# Shaping a minibinder against LptE, swap by swap

An arginine on a strand of LptE, the bacterial LPS-assembly lipoprotein, offers a binder two kinds of chemistry: a long stem to pack against and a charged tip for polar partners. Beside it runs a helix, and our 75-residue minibinder spans both.

Target sequence: MRSFLPGVMAVLLLAACGFQPRGQAQLPPELAVLYIQSQTAIATPPGLVSRKLRTLLASSGVTVVNDPAQATATLVVLRESDGRRTVSADRFDVKREYILAYDVSYEVRLVNGKVLVPAESLIANRALLFDENQVLGFEAAQEALANSMAEDLAWQIIRRLQALKS

Starting binder: SKMSFIERFMRDFLKVYRNLKKQGLSEKDKDGILESIKNIAMNPEEKKEFLRELKKEAPELYEEFKRRFGKELFQ

In silico complex, binder last:
């Protein structure tokens, strides 16, 4: 009598790993229900990192609420900004190298007032050549890079939260 | 397990590019945009991924990019 149980073996291997198939660890239970607070001026919309955090946390199975009274923790984006600085230039070809940077500062507070994550700053950057004859292309690239760097920072924050022990 | 940096960049760049195209792009402006994305600092692995994603997501733009820069990229 020959029996093939390949499906049972595959299921057992997945269970034995103890991981979700997607490879992402869940957040600690204290972070199951988050309120995301941007501390920028009240008259300004939330920045890119704040918006990306809201979307990415929700898609990762975290309940994101609009009322801090319903949250188990608050993720506070203390500040975020983008910037550009010149590194070098070759004026013969009217090309300049810029470093585009995005920075964010954040902290995490529990509902009981405990500071789970003290204020922390993160930075992302990418070099880009600017040609004075390509202003529209530079602006398009800069906008797309700012979005991608902000999402990178949002993921860095989420990974740090996933690594917490309560 | 999430999108790579290049995948995210490509998604966001193509959004911006398509909006600009709706507004009317000259050939000079299109050429400038292609030059600008070529000039983003990328390591060799990122360059390979960039070309693959561009070909997948915007094949007409990929062919234009290859026509203009293929000599430099595919030596």
């Amino acid at each position: 009598m020959r029996s093939f149980l390949p499906g049972v073996m595959a299921v057992l291997l997945l269970a034995a790993c103890g991981f979700q198939p997607r490879g992402q660890a869940q957040l600690p239970p204290e972070l199951a229900v988050l309120y995301i607070q941007s501390q920028t001026a009240i008259a300004t919309p939330p920045g890119l990192v704040s918006r990306k955090l809201r979307t990415l946390l929700a898609s990762s199975g975290v309940t994101v609420v609009n009322d801090p009274a319903q949250a188990t923790a608050t993720l506070v984006v203390l500040r975020e900004s983008d910037g550009r600085r010149t590194v070098s230039a070759d004026r013969f070809d009217v090309k300049r190298e810029y470093i585009l940077a995005y920075d964010v500062s954040y902290e995490v507070r529990l509902v009981n007032g405990k500071v789970l994550v003290p204020a922390e700053s993160l930075i992302a950057n990418r070099a880009l050549l600017f040609d004075e004859n390509q202003v529209l292309g530079f602006e398009a690239a800069q906008e797309a890079l700012a979005n991608s760097m902000a999402e990178d920072l949002a993921w860095q924050i989420i990974r740090r939260l996933q690594a917490l022990k309560s | 397990s999430k999108m790579s940096f290049i995948e995210r960049f490509m998604r966001d760049f193509l959004k911006v590019y398509r909006n600009l195209k709706k507004q009317g792009l000259s050939e000079k402006d299109k050429d400038g945009i292609l030059e600008s994305i070529k000039n983003i600092a990328m390591n060799p692995e990122e360059k390979k991924e960039f070309l693959r994603e561009l070909k997948k997501e915007a094949p007409e733009l990929y062919e234009e990019f290859k026509r203009r820069f293929g000599k430099e990229l595919f030596q």

All structures and binding outcomes here are computational estimates, and none has been measured.

That arginine is Arg126, and binder residues Phe5, Ile40, Ala41 and Glu46 gather around it. The binder's first helix follows the target helix, while its second reaches Gly137 and the strand at Leu129. Below, residues numbered above 75 belong to the target, and the rest belong to the binder unless stated. Each candidate is built from, and compared with, the best design so far.

## G32S/E57N

Gly32, in the second helix, only grazes Gln134 and Gly137. Asn replaces Glu57 in the third helix, where there is no steady target contact. Put simply, the pair is predicted to make the binder stick more tightly, and both swaps stay. Ser32 hydrogen-bonds to the backbones of Gln134 and Gly137. Its hydroxyl is the likelier cause, though it is not tested alone.

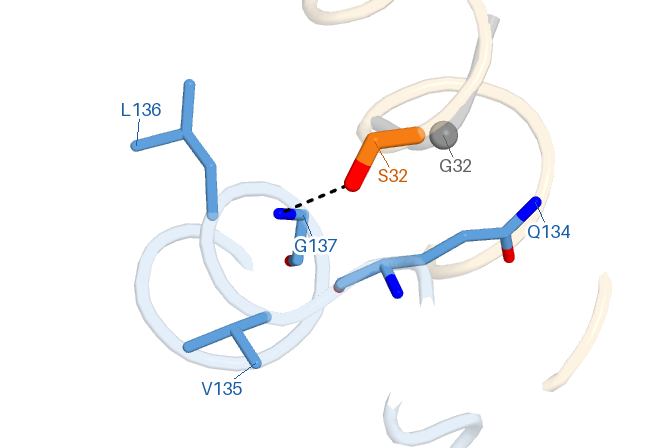
G32S near target Gln134 and Gly137, with the old side chain gray, the new one orange and target residues blue. In every panel, a dashed line is a polar contact in that particular model; only those that persist from model to model count as bonds in the text.

## I33N/N39L

In the second helix, Ile33 rests on Gly137, and Asn39 pairs backbone to backbone with Leu129. Predicted target engagement falls sharply, so the candidate is dropped. No reliable bound arrangement emerges. Making Ile33 polar may spoil its packing, or leucine may sit poorly at the strand edge.

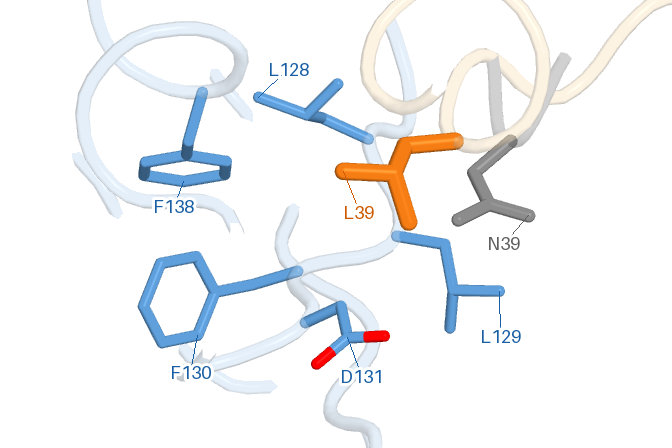
N39L beside target Leu128, Leu129 and Phe130.

## D12Q/N39Y

Asp12, in the first helix, touches Ala144 and Asn147 and hydrogen-bonds to Ser148, close to the like-charged Glu151. Asn39 holds Leu129. The way I see it, this pair is a large predicted loss, and we leave it behind. The binder's placement becomes uncertain. Any relief of charge repulsion is perhaps outweighed by fitting in two larger side chains.

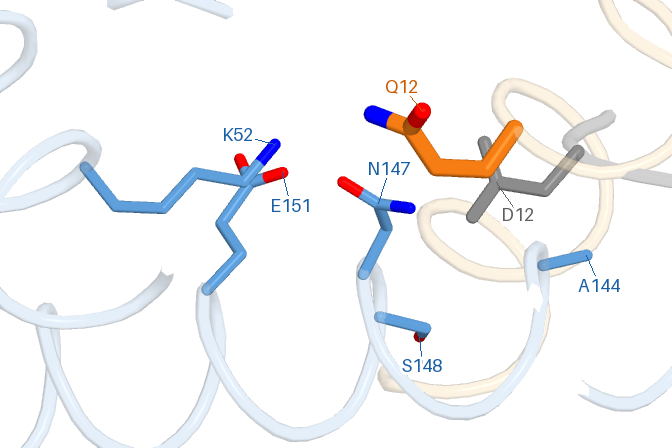
D12Q among target Ala144, Asn147, Ser148 and Glu151.

## K2P/E35K

Lys2, near the binder's N-terminus, currently has no stable contact, while Glu35 in the second helix leans on Gln134. In short, the modelled binder holds on far more tightly, and both swaps carry forward. Pro2 lies against Trp155, and Lys35 still meets Gln134. Proline rings often stack well on aromatic faces, but the charge reversal could also contribute.

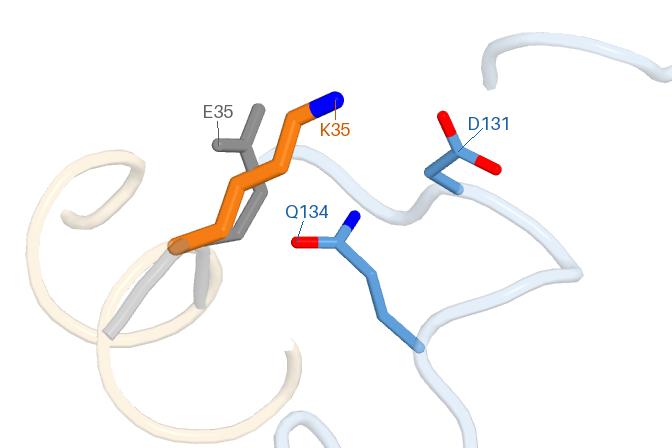
E35K near target Asp131 and Gln134.

## F9H

Phe9, in the first helix, covers Ala144 and Leu145, and its backbone bonds to Ser148. The computed effect on engagement is a steep reduction, so phenylalanine stays. The variant has no convincing docked position, probably because a smaller, polar ring serves this nonpolar patch badly.

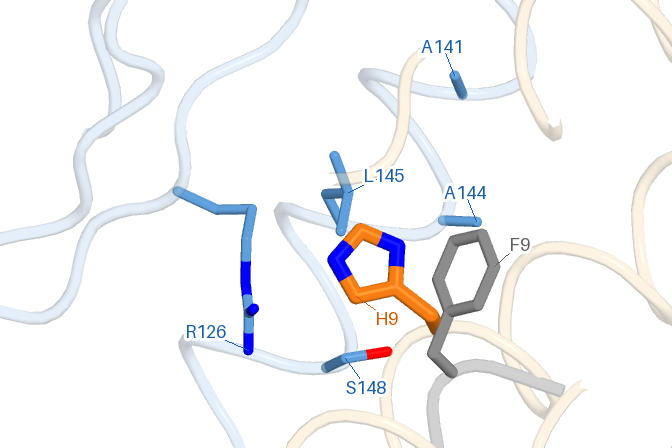
F9H laid onto the earlier pose, with target Ala144, Leu145 and Ser148.

## Q23K/M42F

Gln23, in the first helix, makes no lasting target contact. Met42, in the loop after the second helix, just brushes Arg126. I read the prediction as a loss for binding, and the pair is set aside. Lys23 remains unengaged and Phe42 still only brushes Arg126, so the contacts do not explain it.

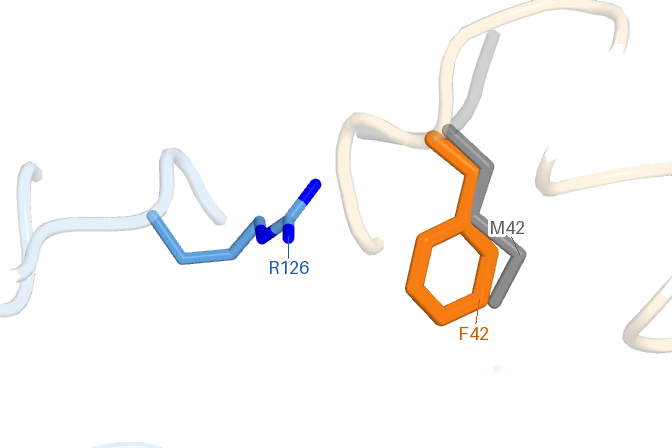
M42F beside target Arg126.

## E7K/M42F

The same swap near Arg126 now comes with one at Glu7, a first-helix residue without a steady target partner. Put simply, this binder is expected to stick far less tightly, and it is discarded. Neither position gains a contact, although Ser36 adds a hydrogen bond to Gln134. An extra bond evidently guarantees nothing.

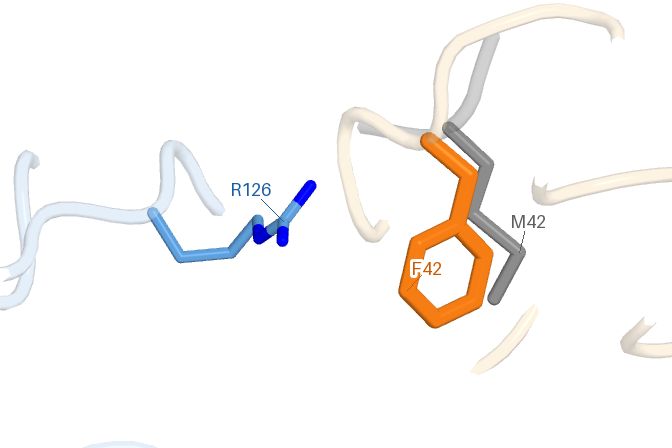
M42F, from the E7K/M42F candidate, with target Arg126.

## M42F/A58N

Met42, at the fringe of Arg126, changes alongside Ala58, a loop residue with no regular target contact. Modelled engagement is reduced, and neither swap is kept. Ser32 gains packing against Gln134, while Asp12 loses a hydrogen bond to the Ser148 backbone, which may reflect a shift in how the binder sits.

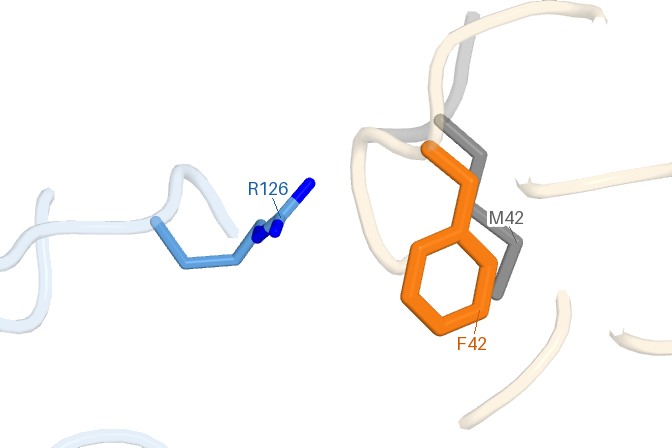
M42F, from the M42F/A58N candidate, with target Arg126.

## R8E/S32L

Arg8, in the first helix, lies against Glu151 and forms a salt bridge with Asp152. Ser32 bonds to the Gly137 backbone. To my eye, this is a heavy predicted loss, and we pass over it. No dependable complex forms in the model. Glutamate would face two acids, and leucine lacks serine's hydroxyl, so either could be responsible.

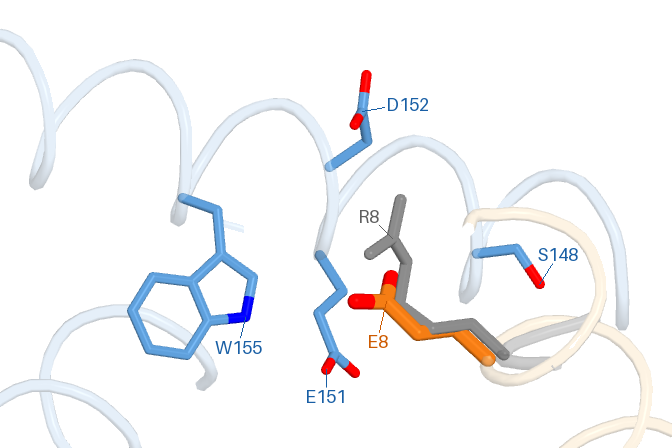
R8E laid onto the earlier pose, with target Glu151, Asp152 and Trp155.

## F5H/N39D

Phe5, in the first helix, nestles among Arg126, Leu145, Ser148 and Met149, while Asn39 pairs with Leu129. In plain terms, the predicted grip is far weaker, and the candidate is dropped. Its position on the target is unresolved. Histidine may be too polar for that pocket, and aspartate may bring unwelcome charge to the strand.

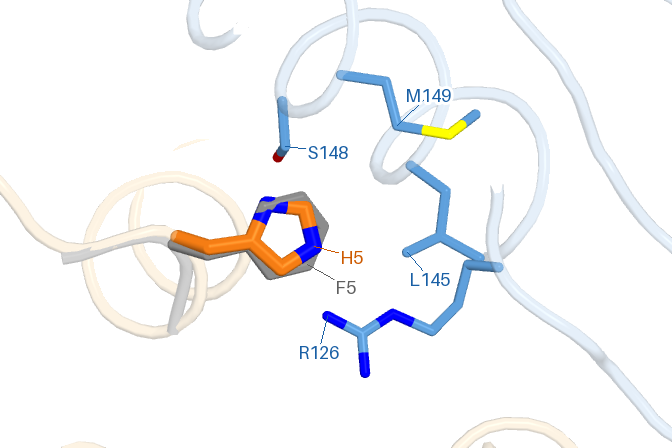
F5H laid onto the earlier pose, with target Arg126, Leu145 and Met149.

## M42F

Now Met42, with its glancing touch on Arg126, changes alone. Computed engagement drops greatly, so methionine stays. Phe42 gets no better hold on the arginine, and Asp12 loses its bond to the Ser148 backbone. The rigid ring may disturb the loop, and this swap could account for the earlier losses that include it.

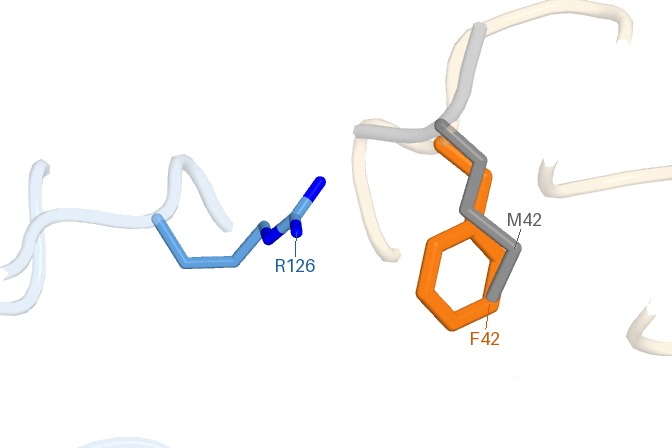
The single swap M42F next to target Arg126.

## Q23K/I37V

Neither Gln23 nor Ile37, in the second helix, touches the target consistently. As I see it, the pair is a predicted gain, and both swaps are adopted. The new residues make no steady contacts either, leaving the gain unexplained. A subtle change in the binder's own packing is one possibility.

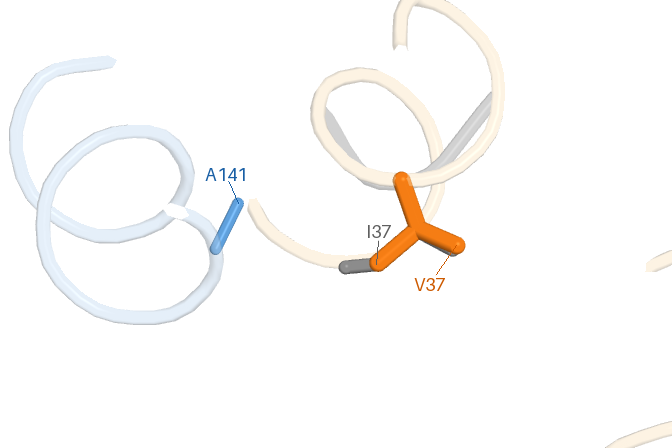
I37V with target Ala141.

## S1Q/F13L

Ser1, at the N-terminus, rests on Trp155, and Phe13 in the first helix skims Ala144. Simply put, the binder is predicted to hold far less tightly, so we keep neither swap. Leu13 settles against Ala144, but Gln1 lets go of Trp155. That lost contact, or weaker internal support without the phenyl ring, may be the cost.

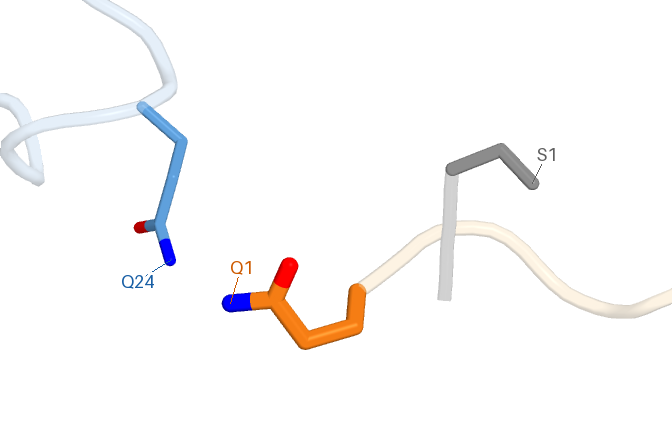
S1Q with target Gln24, the old binder laid onto the new pose.

## R8L

Arg8 lies across Glu151 and Asp152, forming a salt bridge with the latter. Predicted engagement improves, and the swap is kept. Leu8 packs against both acids and Ser148, and its backbone hydrogen-bonds to Ser148. The salt bridge seems dispensable, perhaps because exposed ion pairs compete with water, whereas leucine offers compact packing and suits a helix.

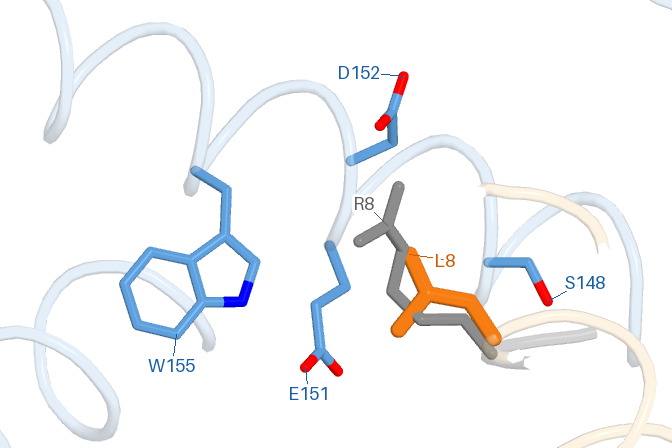
R8L among target Ser148, Glu151, Asp152 and Trp155.

## F5Y/S36Y

Phe5 occupies the pocket by Leu145 and Met149. Ser36, in the second helix, sits on Gly137 and bonds to the Phe138 backbone. I count this as a large loss in modelled binding, and it goes no further. The binder cannot be placed with confidence. Tyrosine may crowd the close approach at position 36, or bury a hydroxyl at position 5.

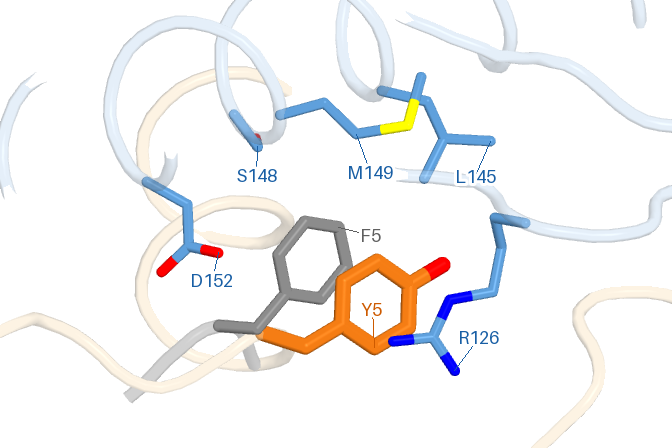
F5Y laid onto the earlier pose, with target Arg126, Leu145, Met149 and Asp152.

## R11K/M42Q

Arg11, in the first helix, forms a salt bridge with Glu151 near the target's like-charged Lys52. Met42 grazes Arg126. In short, expected binding is much weaker, and the pair is rejected. No trustworthy pose is available to inspect. Lysine may not reproduce arginine's reach, and glutamine may unsettle the loop.

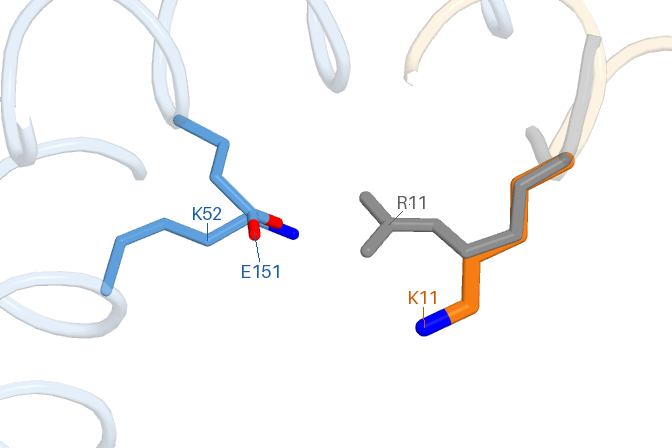
R11K laid onto the earlier pose, with target Lys52 and Glu151.

## V16Y/M42W

Val16, in the first helix, fits against Ala140 and Glu143, while Met42 hardly reaches Arg126. The predicted effect on engagement is a large reduction, so both residues stay as they are. Trp42 does pack against Arg126, but Tyr16 keeps only Ala140. Leu8 loses its Ser148 bond, and Asp12 its packing on Ala144 and Asn147, suggesting that added bulk displaces the first helix.

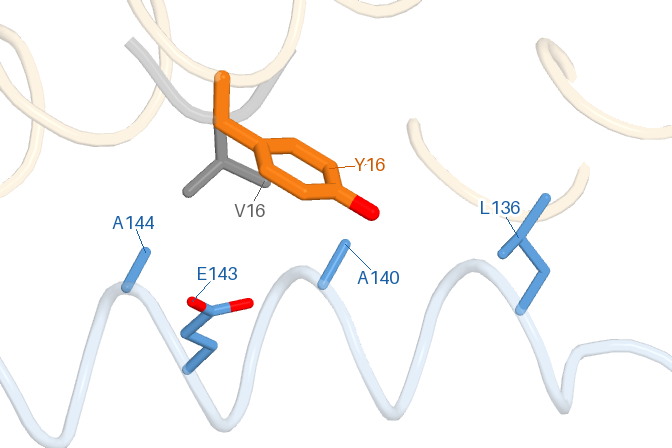
V16Y near target Leu136, Ala140, Glu143 and Ala144.

## F9Y/V16Y

Phe9 covers Ala144 and Leu145, and Val16 meets Ala140 and Glu143. The way I read it, this is a major predicted loss, and it is not retained. Tyr9 keeps its neighbors and Asp12 gains a bond to Asn147. However, Tyr16 misses Glu143, Leu8 and Asp12 each lose a bond to Ser148, and Ile40 leaves Arg126. The helices probably meet too closely for the larger side chains.

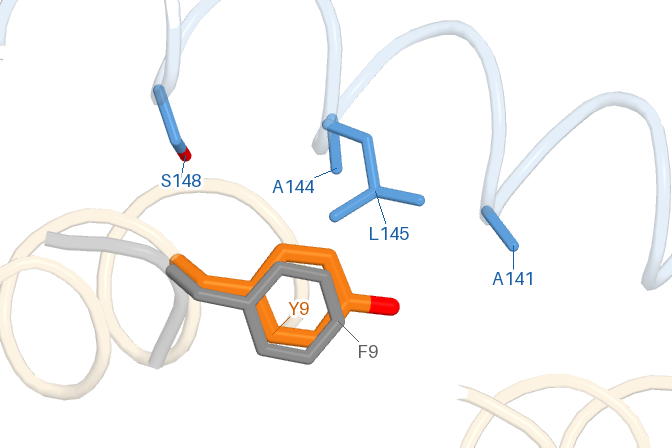
F9Y among target Ala141, Ala144, Leu145 and Ser148.

## The resulting design

The best design overall is the R8L candidate, carrying K2P/R8L/Q23K/G32S/E35K/I37V/E57N. It is predicted to bind far better than the start, with a confidently modelled interface.

Final binder: SPMSFIELFMRDFLKVYRNLKKKGLSEKDKDSILKSVKNIAMNPEEKKEFLRELKKNAPELYEEFKRRFGKELFQ

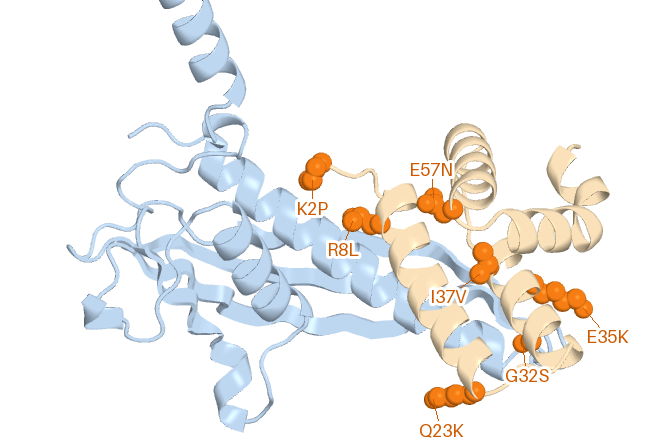
The final complex, with the target pale blue, the binder pale orange and side chains that differ from the start as orange spheres.

## What LptE wants from a binder

Along the target helix, the predictions favor nonpolar packing: phenylalanines at binder positions 5 and 9 around Leu145, leucine at 8 and a compact valine at 16. Arg11 pairs with Glu151, and Asp12 bonds to Ser148. At the edge, Ser1 and Pro2 cover Trp155.

Near Gly137 and Phe138, the favored design uses small serines at 32 and 36 to reach the target backbone, with Ile33 packing alongside. Asn39 and Ala41 pair with the strand, while Ile40 and Glu46 supply packing and opposite charge for Arg126.

The predictions argue most directly against histidine at 9 and phenylalanine at 42. Polar rings at 5, bulk at 16, 32 or 36, an acid at 8 and replacements for Asn39 also look risky, though that evidence comes only from paired swaps.